Minibinder design against a Peptococcus phage tail tube protein

The target is a phage tail tube protein from Peptococcus, possibly a single domain of it.

Target sequence: MAKNFLLQHNFGFDINKKVDATDSASDWLKLGSGVKDMEIDNNEETDEFYYYDGGGNAESAVTGQQKSFEFECDRDYNDPAQNYIFNTLAHTIGPERDVAIRVTYPDGTKLTGPGTVTDIKEPSGEANKRGECGFTLKFAGKPTITPGKAVGV

Starting binder sequence: STRRERILAAAERSFARNEAELARRSNAGDEDVQRMYANMEASFEKVRRAYEEGDDEELEKVMQIYLELAGFFLQLLRESQ

All structures and binding outcomes here are computed, and none has been measured.

1. Arg6Lys is expected to leave binding level with the template, meaning the best design so far, here the starting binder. Arg6, in the binder's first helix, only grazes target Tyr51. Lysine keeps the charge but makes no lasting contact, while binder Lys61 picks up target His9. The arginine's marginal contact seems dispensable, and the mutation is not kept.

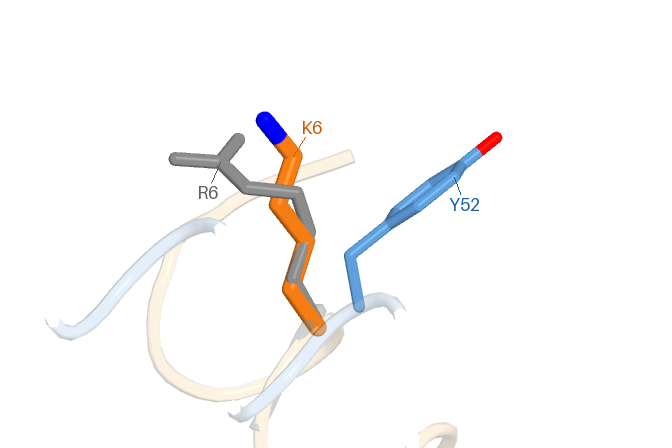
Arg6Lys near target Tyr52, with the old side chain in gray, the new one in orange and target residues in blue. These views use one predicted model apiece and draw its polar contacts as dashes; some don't hold up in repeat predictions, and the text doesn't count them.

2. For the Glu68Asn variant, binding probably deteriorates sharply. In the template, Glu68 on the third helix forms a salt bridge with target Lys67, hydrogen-bonds to target Asn42 and Tyr105, and lies against that tyrosine. The variant cannot be placed reliably on the target. Asparagine is shorter and uncharged, so it presumably cannot sustain this polar network. Glu68 stays.

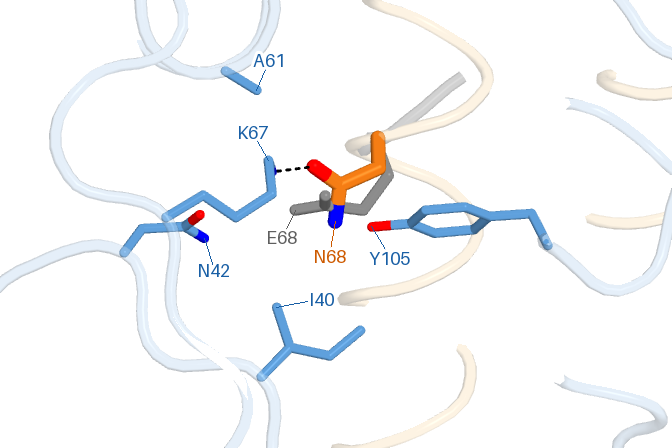
Glu68Asn with target Asn42, Lys67 and Tyr105.

3. Against the target, Arg17Lys is predicted to perform on par with the template. Arg17, in the first helix, brushes the target stretch from Gly54 to Asn57. Lysine has no persistent partner, and binder Lys61 loses touch with target Leu6. Neither contact appears to matter much, and the template is unchanged.

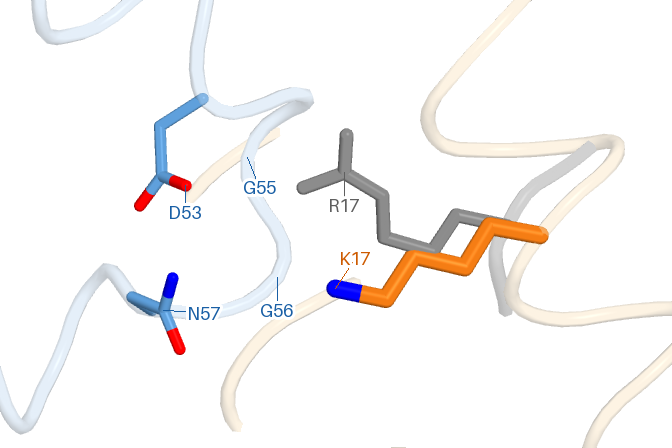
Arg17Lys beside target Asp53, Gly55, Gly56 and Asn57.

4. With Ile65Tyr, binding is expected to fall far below that of the template. Ile65, in the third helix, rests against Pro106 in a target loop, whereas the tyrosine variant yields no trustworthy binding arrangement. A likely reason is that the site suits a compact aliphatic group and has no room for a phenolic ring. Isoleucine is retained.

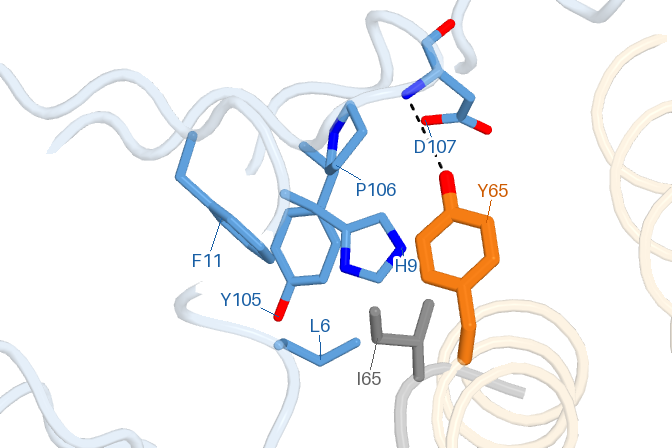
Ile65Tyr among target Leu6, His9, Phe11 and Pro106.

5. For Glu58Ile/Gln75Phe, binding probably persists unchanged. Both positions lie in the third helix, and residue 58 has no regular partner before or after. Gln75 touches target Val62 and Ile145, while phenylalanine touches Lys142 and Ile145. The binder repositions, losing the contact of its Met36 with target Thr109 and the salt bridge from its Arg78 to target Glu59. Gains and losses may cancel, and neither mutation is kept.

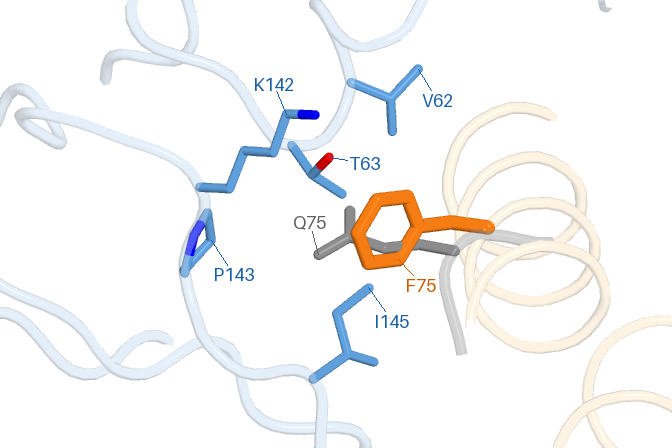
Gln75Phe with target Val62, Lys142 and Ile145.

6. Glu68Tyr is predicted to perform far worse than the template. The glutamate's bonds to target Asn42, Lys67 and Tyr105 give way to a complex that cannot be modelled with confidence. Tyrosine can hydrogen-bond, but it is bulky and offers the lysine no negative charge, which plausibly explains the loss. The variant is dropped.

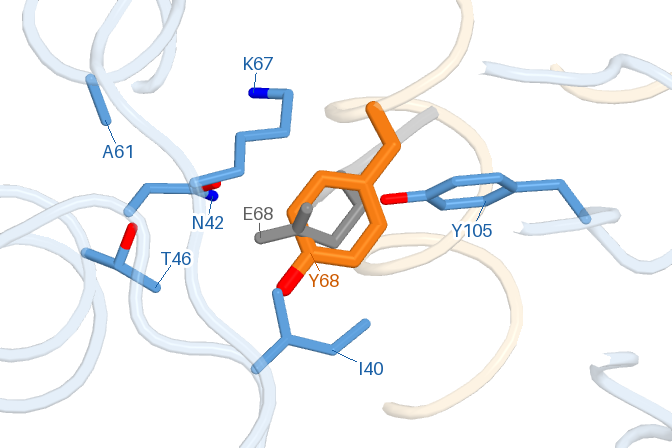
Glu68Tyr with target Ile40, Asn42, Lys67 and Tyr105.

7. With Glu58Asp, binding is expected to stay level. Glu58 has no stable contact in this template, and the shorter aspartate only skims target His9. Elsewhere, binder Arg17 gains a salt bridge to target Glu59 and binder Gln64 meets target Phe5, while binder Lys61 leaves target Leu6. These exchanges bring no apparent net benefit, so Glu58 remains.

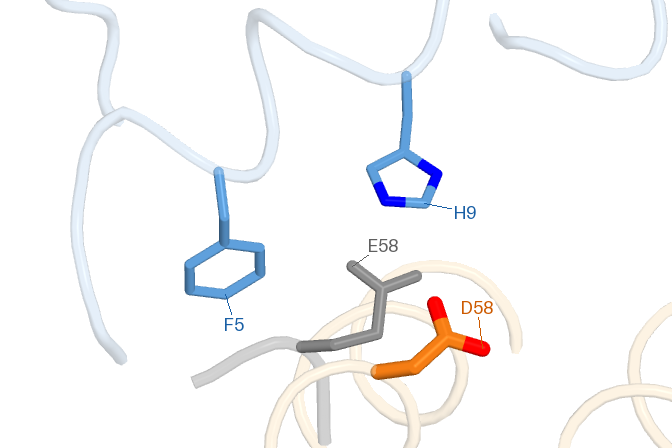
Glu58Asp near target Phe5 and His9.

8. For Gln75Thr, binding probably improves. Threonine keeps the glutamine's contact with target Ile145 but gives up Val62. Farther along the interface, binder Lys61 trades target Leu6 for His9 and a hydrogen bond to target Gln8. A short, branched side chain may sit against Ile145 at less cost in flexibility, though the local contacts alone do not explain the gain. This variant becomes the template.

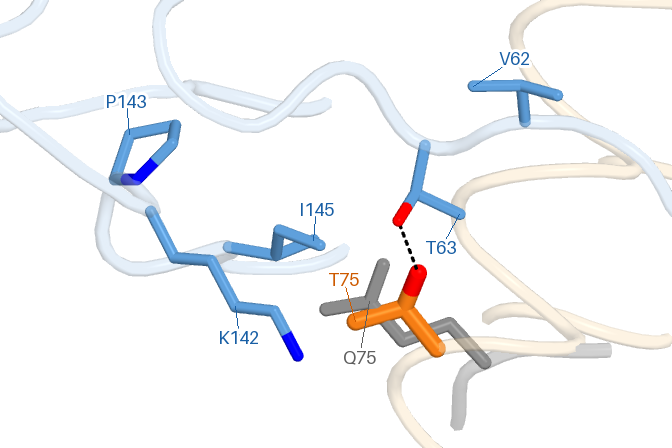
Gln75Thr with target Val62, Thr63 and Ile145.

9. Met36Ile/Ala70Gln is predicted to perform worse than the template. In the second helix, isoleucine touches target Pro147 just as methionine does. In the third, glutamine lightly reaches target Gly55 and Ala58, where alanine has no regular contact. Meanwhile, binder Ile7 loses target Tyr51, and binder Lys61 loses target Gln8 and His9. Those distant losses may account for the decline, but neither mutation can be singled out. Both are discarded.

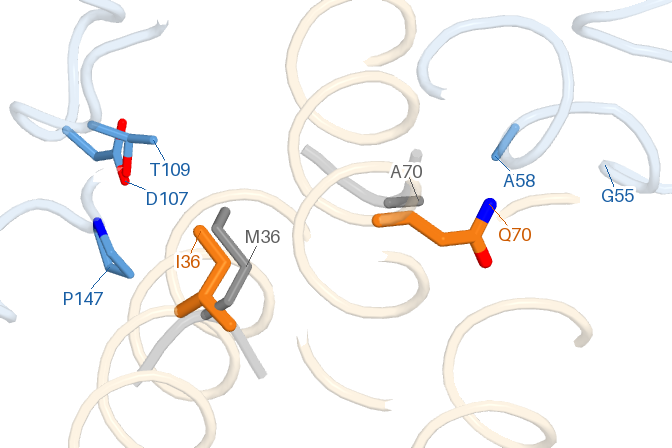
Met36Ile/Ala70Gln with target Gly55, Ala58, Thr109 and Pro147.

10. With Phe72Glu/Thr75Val, binding is expected to decrease steeply. In the template's third helix, Phe72 nestles among target Tyr105, Thr109, Leu111 and Ile145, and Thr75 also touches Ile145. The variant finds no dependable placement. Putting a charge into this largely hydrophobic patch is the likelier cause, since valine resembles threonine in shape, but the mutations are not tested separately. Neither is kept.

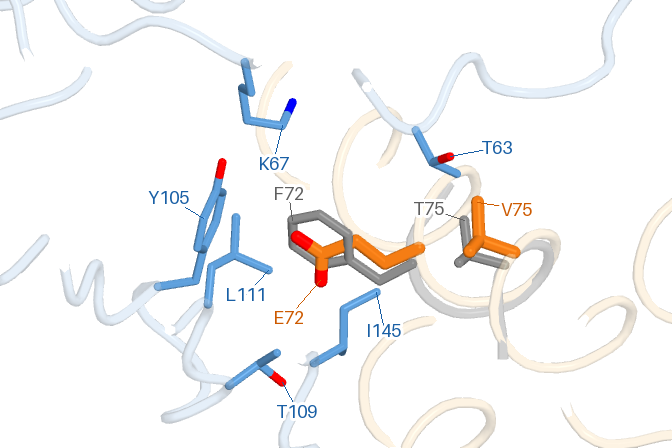
Phe72Glu/Thr75Val laid onto the template's pose, with target Tyr105, Thr109, Leu111 and Ile145.

11. For Arg35Gln, binding probably improves. Arg35, in the second helix, lies along the target loop of Pro147, Gly148 and Lys149. Glutamine preserves those contacts and adds a hydrogen bond to the Gly148 backbone. That bond, and the removal of a positive charge beside Lys149, may outweigh the hydrogen bonds lost from binder Glu58 to target His9 and from binder Lys61 to target Gln8. Gln35 joins Thr75 in the template.

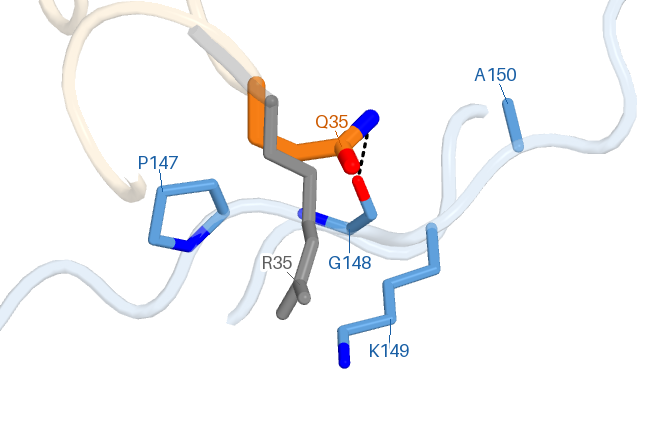
Arg35Gln along target Pro147, Gly148 and Lys149.

12. Glu68Phe is predicted to perform far worse than the template. As with tyrosine here, no credible complex emerges. A phenyl ring can replace neither the glutamate's salt bridge to target Lys67 nor its hydrogen bonds to target Asn42 and Tyr105, which suggests that hydrophobic bulk is no substitute for charge at this site. Glu68 is retained.

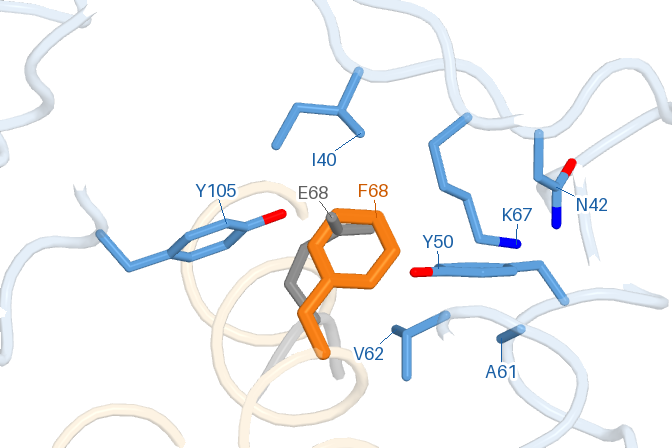
Glu68Phe with target Asn42, Lys67 and Tyr105.

13. With Lys61Val/Glu79Tyr, binding is expected to increase. Both positions are in the third helix. Lys61 touches only target Phe5 in this template, whereas valine fits against Phe5, Leu6 and His9, a surface that should suit a nonpolar group. Glu79 grazes target Lys142, while tyrosine leans on target Thr63. Binder Glu57 also meets target Phe5, and binder Glu58 regains its hydrogen bond to target His9. The gain belongs to the pair, and both enter the template.

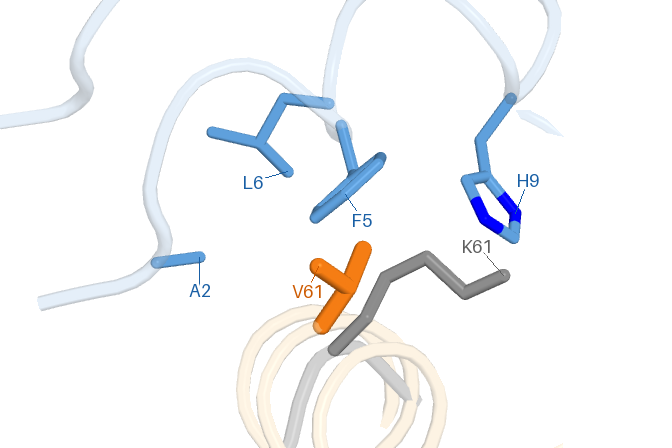
Lys61Val with target Ala2, Phe5, Leu6 and His9.

14. For Tyr79His, binding probably stays much the same. Histidine does not maintain the tyrosine's contact with target Thr63, and the binder settles a little differently. That contact therefore seems nonessential, which hints, without proving it, that Val61 supplies more of the preceding gain. The template keeps Tyr79.

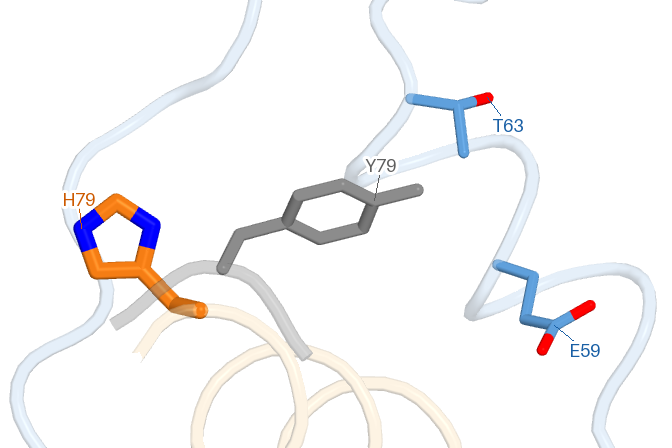
Tyr79His near target Glu59 and Thr63.

15. Lys46Glu/Val61Lys is predicted to perform worse than the template. Lys46, in the second helix, lies against target Val153 and hydrogen-bonds to its backbone, while glutamate does neither. Restoring lysine at 61 forfeits the valine's contacts with target Phe5, Leu6 and His9. Binder Glu57 and Gln64 also lose target Phe5 and Leu6, respectively. Either mutation could be responsible, and both are rejected.

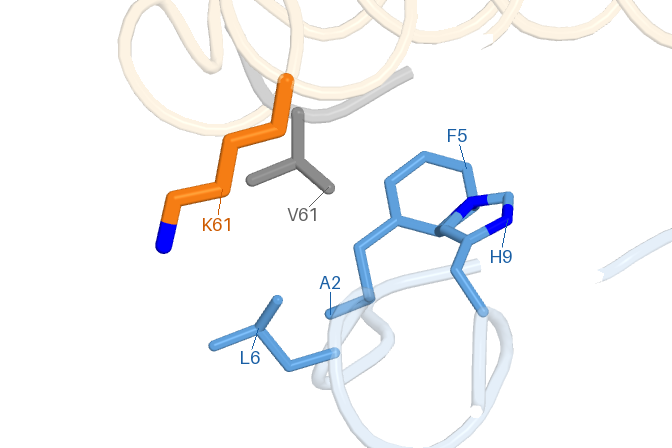
Val61Lys with target Phe5, Leu6 and His9.

16. With Glu68Asp, binding is expected to hold level with the template. The binder shifts, and aspartate retains the salt bridge to target Lys67 and both the hydrogen bond and the packing with target Tyr105, though not the bond to Asn42. Since the similarly sized asparagine fares so badly in an earlier template, negative charge appears to matter more than length. With no predicted gain, Glu68 stays.

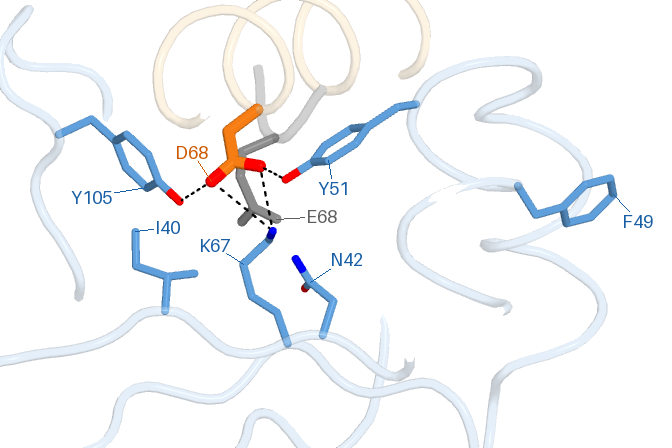
Glu68Asp with target Asn42, Lys67 and Tyr105.

17. For Arg3Val, binding probably deteriorates. Neither residue, near the start of the first helix, makes a lasting contact with the target, yet the binder changes position. The contacts do not explain the result, although valine's weaker tendency to form helices could play a part. Arg3 is retained.

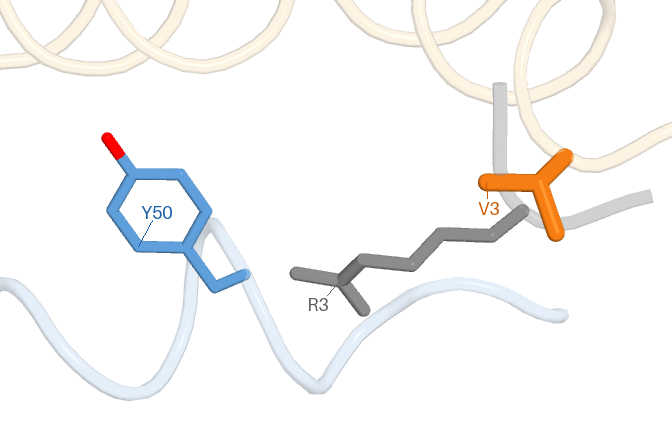
Arg3Val near target Tyr50.

The best design overall is the template established by variant 13, carrying Arg35Gln/Lys61Val/Gln75Thr/Glu79Tyr. It is predicted to bind far better than the starting binder, and its interface is modelled with confidence.

Final binder sequence: STRRERILAAAERSFARNEAELARRSNAGDEDVQQMYANMEASFEKVRRAYEEGDDEELEVVMQIYLELAGFFLTLLRYSQ

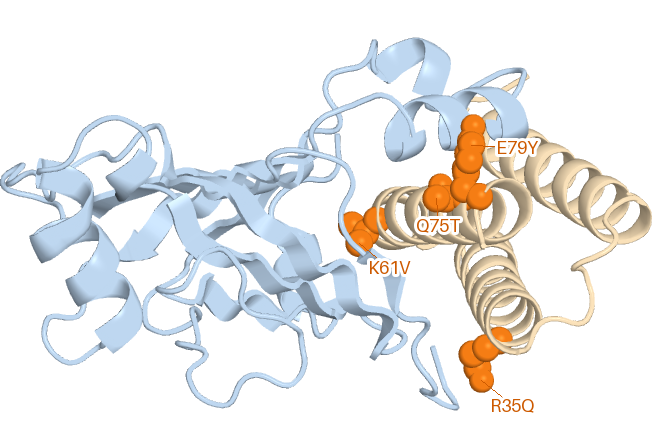
The whole final complex, with the target in pale blue, the binder in pale orange and side chains that differ from the start as orange spheres.

The predictions favor a binder anchored by its third helix. Position 68 wants a carboxylate, glutamate or aspartate, facing target Lys67 and Tyr105. Position 65 favors a compact hydrophobe such as isoleucine against target Leu6, His9, Phe11 and Pro106. Phenylalanine at 72 covers the patch around target Tyr105, Leu111 and Ile145, flanked by binder Leu69 and Leu76, which are untested. Threonine is favored at 75, beside target Ile145. Valine at 61 appears to suit target Phe5 and Leu6, though that evidence comes from paired mutations.

On the second helix, the models favor a neutral amide at 35 that can bond to the backbone of target Gly148. Binder Met36 and Lys46 are worth keeping against target Pro147 and Val153, although neither is changed alone. Binder positions 6, 17, 58 and 79 tolerate the conservative changes tried.

The predictions argue most strongly against uncharged residues at 68, tyrosine at 65 and, less certainly, a negative charge at 72. They also disfavor valine at 3, so a position away from the target cannot be assumed free to change.